# A helical minibinder against an HxlR family regulator

The starting design is a 69-residue minibinder with three helices, set against an HxlR family transcriptional regulator from Bacteroidales.

Starting binder: GELEKIAEKLVEEIMKGFDNLSNKQMEELLDFITRKAIESYYKKFGKPVDYEKARSIVDSYMYYYLATN

Target: MENQCDKKAFYFQDRVYNCSLNLAIELIGGKWKPMMIYHLKDGALRSSDLQRAMGDISNKMFTQAARELERSNLIERIIYPVIPPKVEYKLTQLGESALPIVLHLADWGAMVSEEHPGNS

The binder's third helix supplies much of the contact. Its Ile57, Ser60 and Tyr61 rest on the target's Pro84, its Tyr64 on the target's Ile79, Pro85 and Val87, and its Tyr63 on the target's Ser47, Ser48 and Gln51. The binder's Glu27 and Asp59 form salt bridges with the target's Arg52, while the loop between its first two helices hydrogen-bonds to the target's Ser58 and Asn59.

Every structure and effect described here comes from computer prediction, and none is measured. Each step makes one or two swaps in the binder and is compared with the baseline, the best design up to that point.

## The third helix and the binder's loop

Does glutamine in place of Tyr63, with aspartate in place of Ala67, reduce the binder's predicted affinity?

Yes, sharply, and the model finds no reliable placement for the variant. In the baseline, Tyr63 covers the target's Ser47, Ser48 and Gln51, and Ala67 sits against the target's Val87. Losing a broad ring and putting a charge beside a nonpolar side chain could each be costly, but this step cannot separate them.

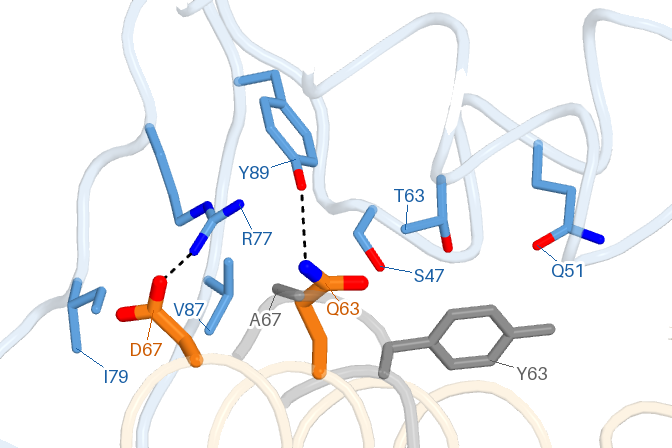
Glutamine in place of Tyr63 and aspartate in place of Ala67 near the target's Ser47, Gln51 and Val87, with old side chains gray, new ones orange and target residues blue. In every panel, a dashed line is a polar contact in that particular model; the text follows the consensus of the predictions, so the two can differ.

Tell me plainly: is tyrosine in place of both Asn20 and Asn23 predicted to help or harm binding?

It harms it greatly, leaving the binder's position uncertain. Asn20 hydrogen-bonds to the target's Ser58, and Asn23 to the target's Gln51 side chain and the backbone of Gln51 and Gly55. Bulky rings probably cannot reproduce the close polar contacts of these small amides.

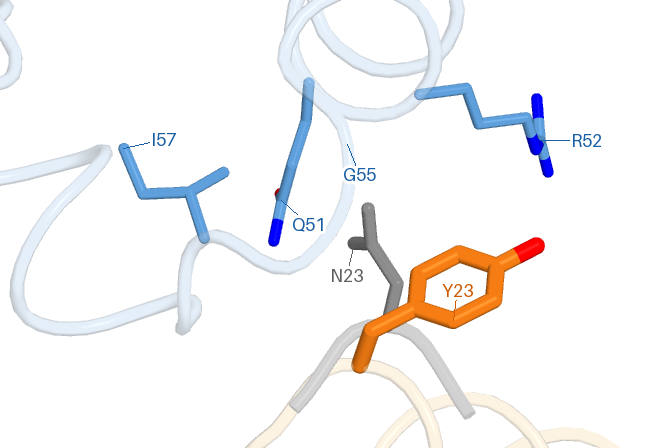
Tyrosine in place of Asn23, beside the target's Gln51, Arg52 and Gly55.

Where does a variant with phenylalanine in place of both Leu21 and Tyr63 land relative to the baseline?

Far below it in predicted binding, with no dependable bound structure. Leu21 bonds to the target's Asn59 through its backbone, which a larger side chain might shift. Position 63 keeps its ring but loses a hydroxyl next to a polar patch of the target. Either swap could be responsible.

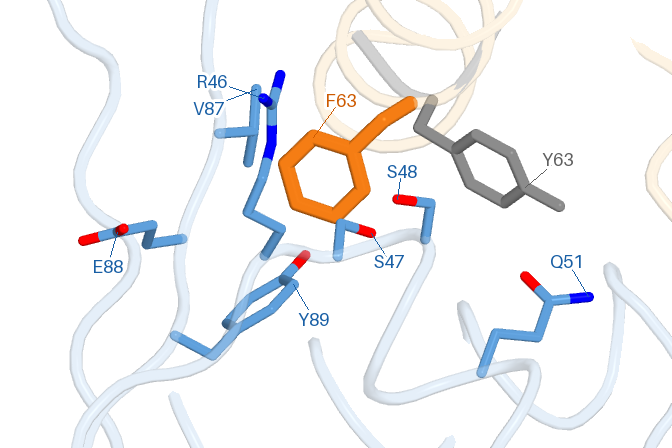
Phenylalanine in place of Tyr63, laid onto the earlier design's pose near the target's Ser47, Ser48 and Gln51.

Is alanine in place of Leu66 something I'd regret ordering?

Probably, since predicted binding falls steeply and the model cannot settle on how the proteins meet. Leu66 lies against the target's Asn59, and a methyl group has much less reach. As this swap comes alone, it suggests that the leucine's bulk supports the interface, the binder's own fold, or both.

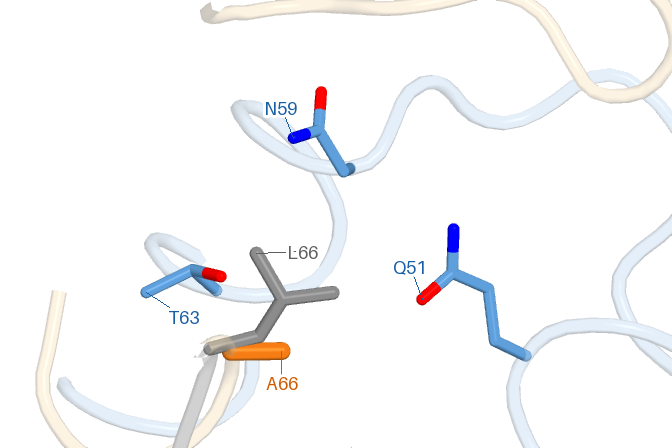
Alanine in place of Leu66, laid onto the earlier design's pose near the target's Gln51, Asn59 and Thr63.

True or false: glutamine in place of Leu21, with tryptophan in place of Asn23, is expected to cost the binder some binding.

True, and the loss is large, with no trustworthy arrangement of the complex. Tryptophan cannot offer the amide that links Asn23 to the target's Gln51 and Gly55, and glutamine makes the residue beside the target's Asn59 polar. Their separate effects are unknown.

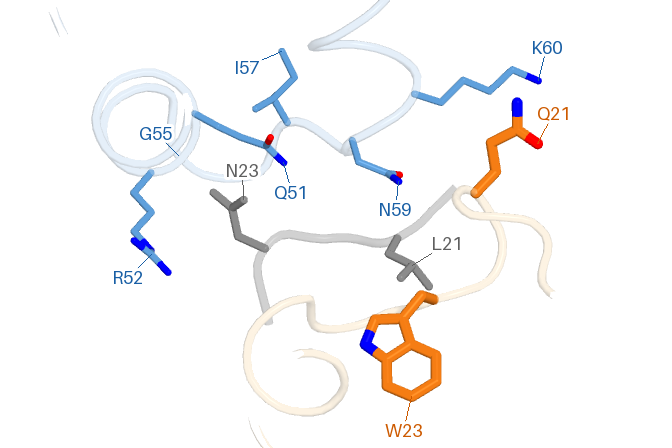
Glutamine in place of Leu21 and tryptophan in place of Asn23, laid onto the earlier design's pose near the target's Gln51, Gly55 and Asn59.

Does aspartate in place of Asn20, with threonine in place of Ser22, reduce predicted affinity?

No, it raises it, and both swaps enter the baseline. Asp20 keeps the hydrogen bond to the target's Ser58, still lies against the target's Lys60, and adds a bond to that lysine's backbone. Thr22, like the serine, only grazes the target's Ile57 and Ser58. A small acid plausibly suits a backbone NH beside a positive charge, though neither swap is tested alone.

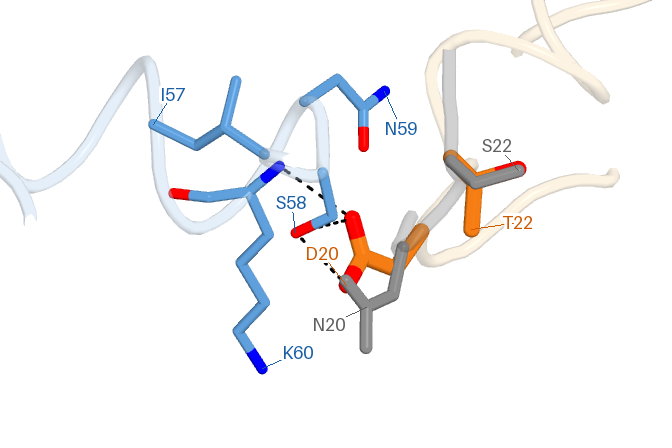
Aspartate in place of Asn20 and threonine in place of Ser22, beside the target's Ile57, Ser58, Asn59 and Lys60.

## Around the target's Pro84 and Asn59

Is glutamine in place of both Glu4 and Tyr61 predicted to help or harm binding?

It harms it badly, and the binder's placement becomes unclear. Glu4 touches the target's Ile83, while Tyr61 lies on the target's Pro84 and Pro85. Aromatic rings stack well on prolines, so losing the tyrosine is a reasonable suspect, but the paired swap leaves that unproven.

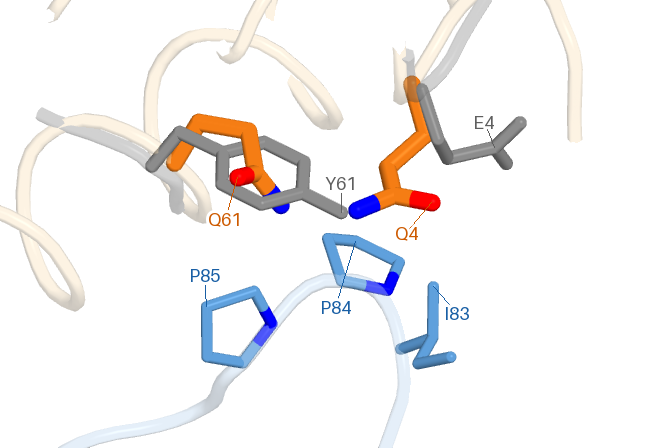
Glutamine in place of Glu4 and Tyr61, laid onto the earlier design's pose near the target's Ile83, Pro84 and Pro85.

How does methionine in place of Leu21, with glutamate in place of Lys53, compare with the baseline?

It is on par in predicted binding, and neither swap is kept. Met21 makes the same backbone hydrogen bonds to the target's Asn59 as the leucine. Position 53 has no lasting contact with the target under either charge, which may be why the reversal passes unnoticed.

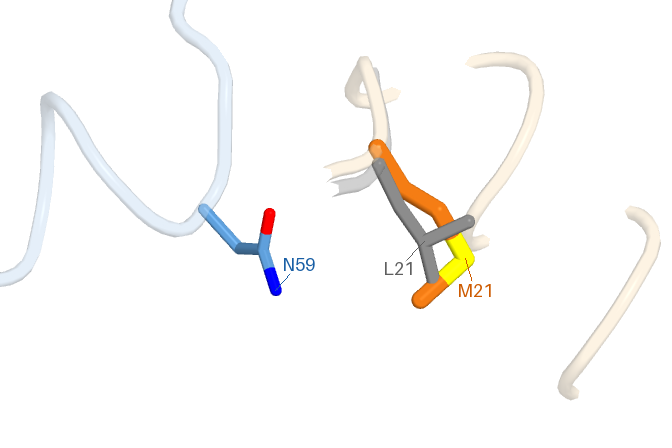
Methionine in place of Leu21, beside the target's Asn59.

Would I regret ordering phenylalanine in place of Ile57?

Probably, as predicted binding gets worse. The ring still meets the target's Pro84, and the binder's Ser60 gains hydrogen bonds to the target's Arg46 and the backbone of Pro85. However, the binder's Glu4 leaves the target's Ile83, and its Tyr61 leaves Pro84. The larger residue seems to disturb its neighbours' fit by more than the new bonds repay.

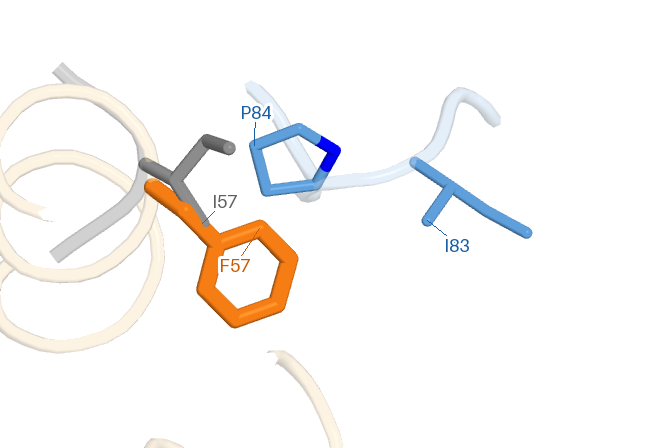
Phenylalanine in place of Ile57, beside the target's Ile83 and Pro84.

True or false: tyrosine in place of Asp19, with leucine in place of Met26, would cost some predicted binding.

True, binding weakens in the model. Asp19 brushes the target's Asn59 and Lys60, whereas the tyrosine brushes only Asn59. Met26 rests on the target's Asn59, but leucine gives up that contact and just grazes the target's Gln51. The lost charge near a lysine and the shorter reach could both contribute.

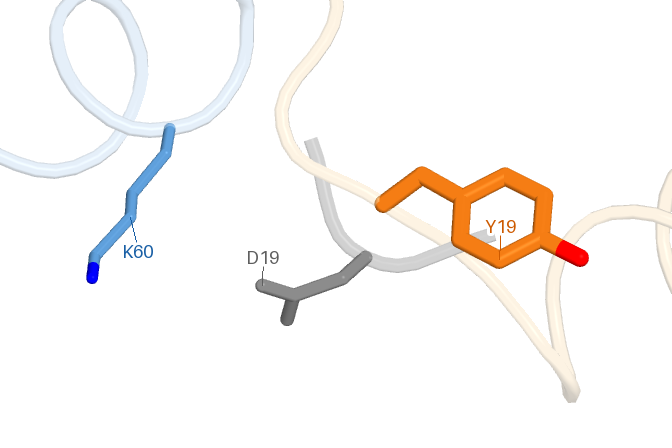
Tyrosine in place of Asp19, near the target's Lys60.

Does methionine in place of Leu21, on its own, reduce predicted affinity?

No, it leaves it about as it is, and the baseline keeps leucine. The hydrogen bonds to the target's Asn59 again survive. They come from the binder's backbone, so a flexible nonpolar side chain of similar size can apparently stand in.

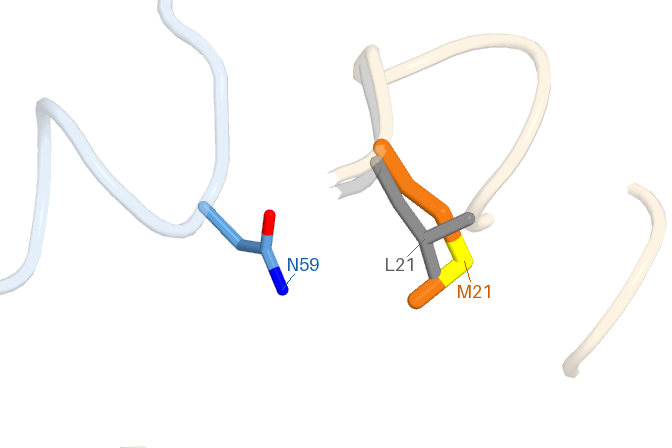
Methionine in place of Leu21, next to the target's Asn59.

## Near the target's Arg52 and along the third helix

Plainly put, does aspartate in place of Glu4, with methionine in place of Leu30, help or harm predicted binding?

It harms it. Asp4 still touches the target's Ile83, but Met30 loses the leucine's faint contact with the target's Arg52. Elsewhere, the binder's Asn23 loses its bond to the target's Gln51 backbone, and its Met26 leaves the target's Asn59. The second helix may have shifted, at a cost that outweighs moving the binder's Arg55 away from the like-charged Arg52.

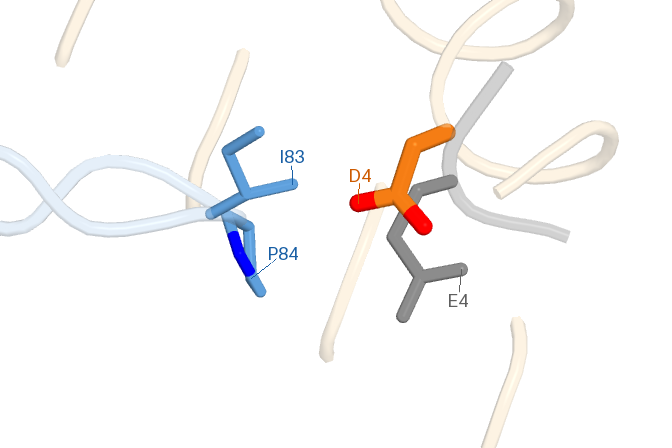
Aspartate in place of Glu4, near the target's Ile83 and Pro84.

Where does glutamate in place of Asp59 land relative to the baseline?

Far above it in predicted binding, and the swap is carried forward. Glu59 keeps the salt bridge with the target's Arg52 and now also lies against the target's Ser48, although the binder's Leu21 gives up one of its bonds to the target's Asn59. The extra methylene probably lets the acid reach the arginine more comfortably, and glutamate generally suits a helix better than aspartate.

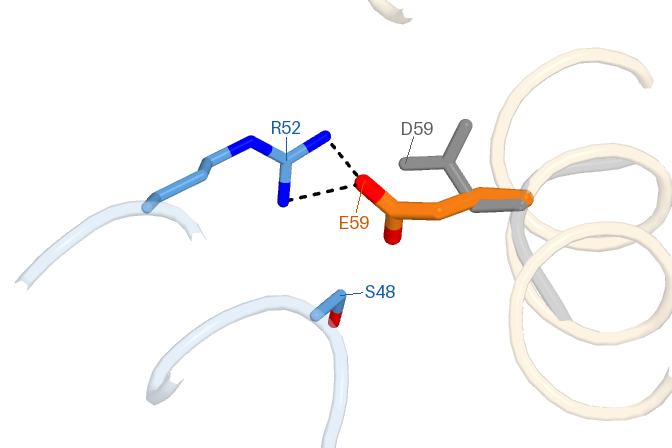
Glutamate in place of Asp59, beside the target's Ser48 and Arg52.

Is leucine in place of Ser60 an order I'd regret?

Probably, because predicted binding gets much worse. Leucine keeps the contact with the target's Pro84 and adds one with the target's Lys86, but the binder's loop rearranges. Its Asp19 loses a salt bridge with the target's Lys60, and its Asp20 loses bonds to the backbone of the target's Asn59 and Lys60, even as the binder's backbone gains bonds to Asn59. Extra bulk here may tilt the whole binder.

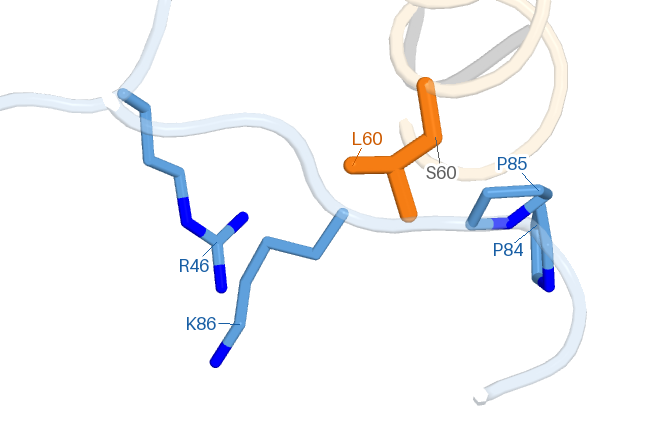
Leucine in place of Ser60, near the target's Arg46, Pro84, Pro85 and Lys86.

True or false: phenylalanine in place of Leu66 is expected to cost some binding.

True, the model shows a loss. Phe66 still meets the target's Asn59 and adds a backbone hydrogen bond to the target's Arg67, and the binder's Leu21 regains a bond to Asn59. Yet the binder's Met26 loses its contact with that asparagine. Taken with the alanine result, this suggests a space that fits leucine better than something smaller or larger.

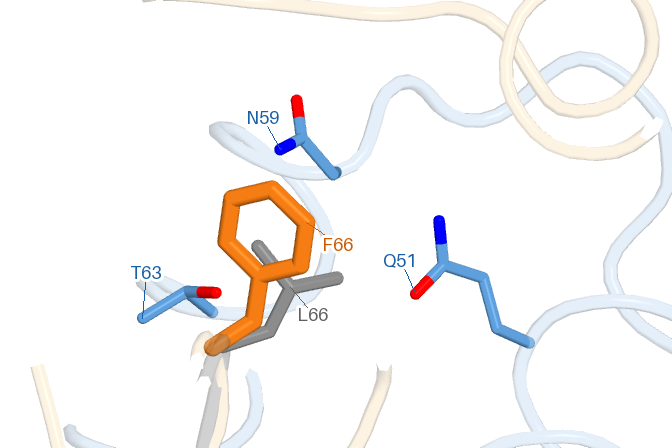
Phenylalanine in place of Leu66, near the target's Gln51, Asn59 and Thr63.

Does serine in place of Thr68 reduce the computed affinity?

Yes, it reduces it. Threonine lightly touches the target's Arg67, Arg77 and Ile79, while serine, lacking the methyl group, no longer reaches Ile79. The binder's distant Asn23 also loses a hydrogen bond to the target's Gln51. Such small changes explain the drop only in part.

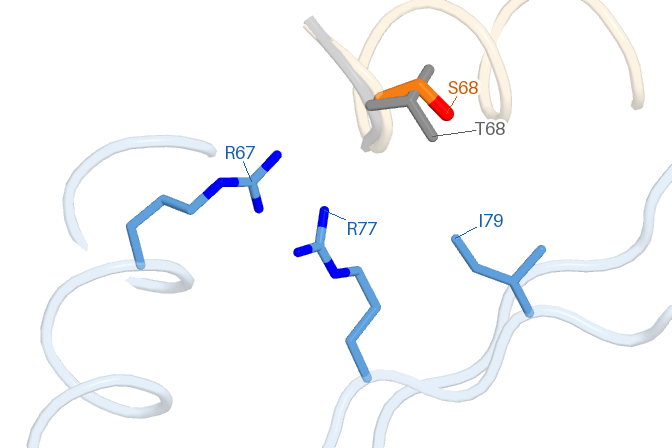
Serine in place of Thr68, near the target's Arg67, Arg77 and Ile79.

## Polar contacts and small side chains

Tell me plainly whether aspartate in place of Asn23, with tyrosine in place of Arg55, is predicted to help or harm.

It harms binding severely in the model, which gives no credible bound position. Replacing Arg55 removes a positive charge near the target's Arg52. Aspartate, however, lacks the amide hydrogens that Asn23 can donate to backbone carbonyls at the target's Gln51 and Gly55. That may be the problem, though the tyrosine could also be at fault.

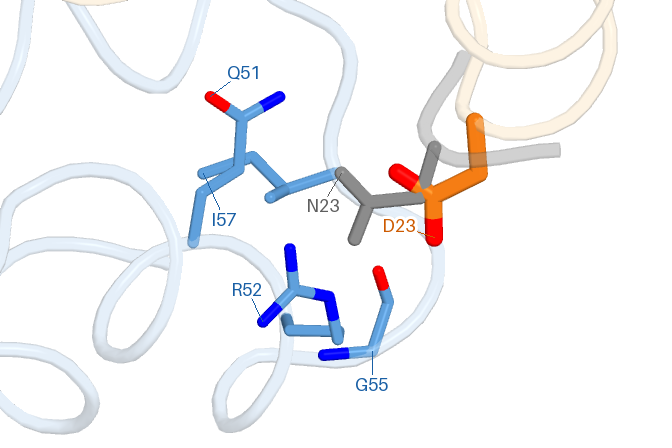
Aspartate in place of Asn23, beside the target's Gln51, Arg52 and Gly55.

Where does serine in place of Ala67 stand against the baseline?

Below it in predicted binding. Both residues make backbone hydrogen bonds to the target's Arg67 and Arg77 and sit against the target's Val87, so the contacts do not explain the loss. A polar group may be unwelcome beside the valine, which would also fit the earlier variant carrying aspartate here.

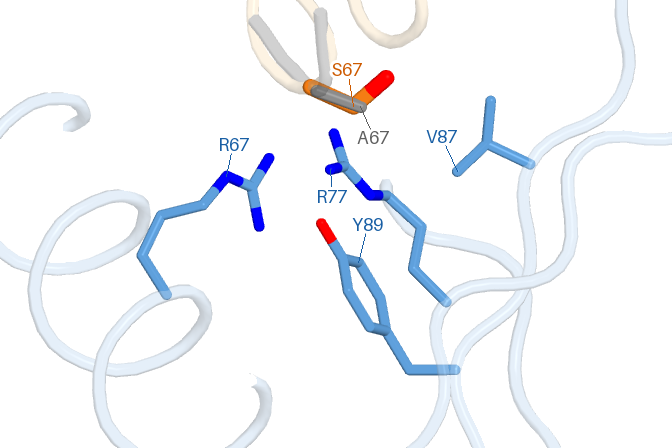
Serine in place of Ala67, near the target's Arg67, Arg77, Val87 and Tyr89.

Would I regret ordering threonine in place of Asp20, with valine in place of Ser60?

Probably, since predicted binding falls a long way and the complex has no convincing structure. Threonine removes the carboxylate that bonds to the target's Ser58 and the backbone of Asn59 and Lys60. Valine adds bulk beside the target's Pro84, as leucine does in the earlier step. Either or both could account for the result.

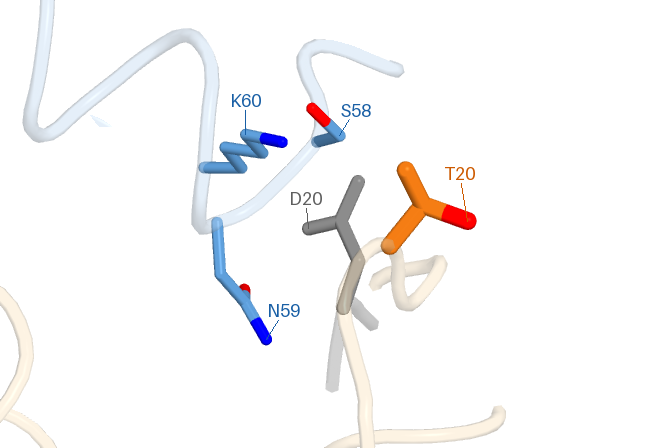
Threonine in place of Asp20, beside the target's Ser58, Asn59 and Lys60.

## What this target wants from a binder

The best design overall has aspartate in place of Asn20, threonine in place of Ser22 and glutamate in place of Asp59. Its predicted binding is far better than that of the start, and its interface is modelled with confidence.

Final binder: GELEKIAEKLVEEIMKGFDDLTNKQMEELLDFITRKAIESYYKKFGKPVDYEKARSIVESYMYYYLATN

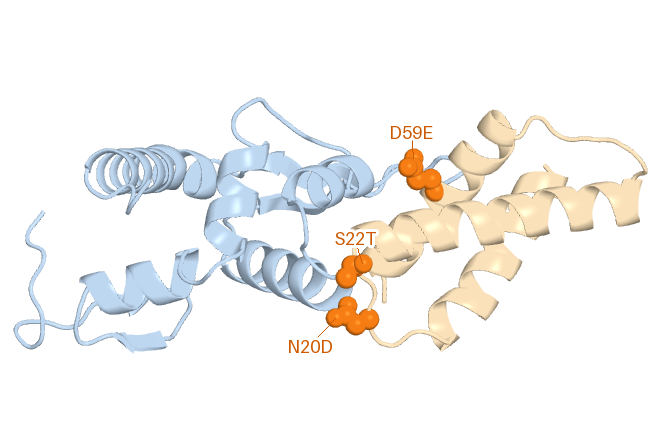
The whole final complex, with the target pale blue, the binder pale orange and the side chains that differ from the start as orange spheres.

The predictions favor acids facing the target's positive charges. The clearest case is glutamate at binder position 59, which joins Glu27 at the target's Arg52. In the binder's loop, Asp19 pairs with the target's Lys60 and Asp20 bonds to the surrounding backbone, though the gain with Asp20 comes together with Thr22.

They also favor keeping the binder's Asn23 against the target's Gln51 and Gly55, its Met26 on the target's Asn59, and its tyrosines at 61, 63 and 64 across the target's proline loop and neighbouring surface. That evidence is less direct, since Tyr64 is never swapped and the others change only in pairs. Position 21 binds through its backbone and accepts leucine or methionine.

Along the third helix, the predictions favor a close match in size: isoleucine at 57, a small serine at 60, leucine at 66, alanine at 67 and threonine at 68. They argue against more bulk at 57, 60 or 66, trimming 66 or 68, and a polar side chain at 67, and they show that a swap can add a contact while weakening modelled binding overall.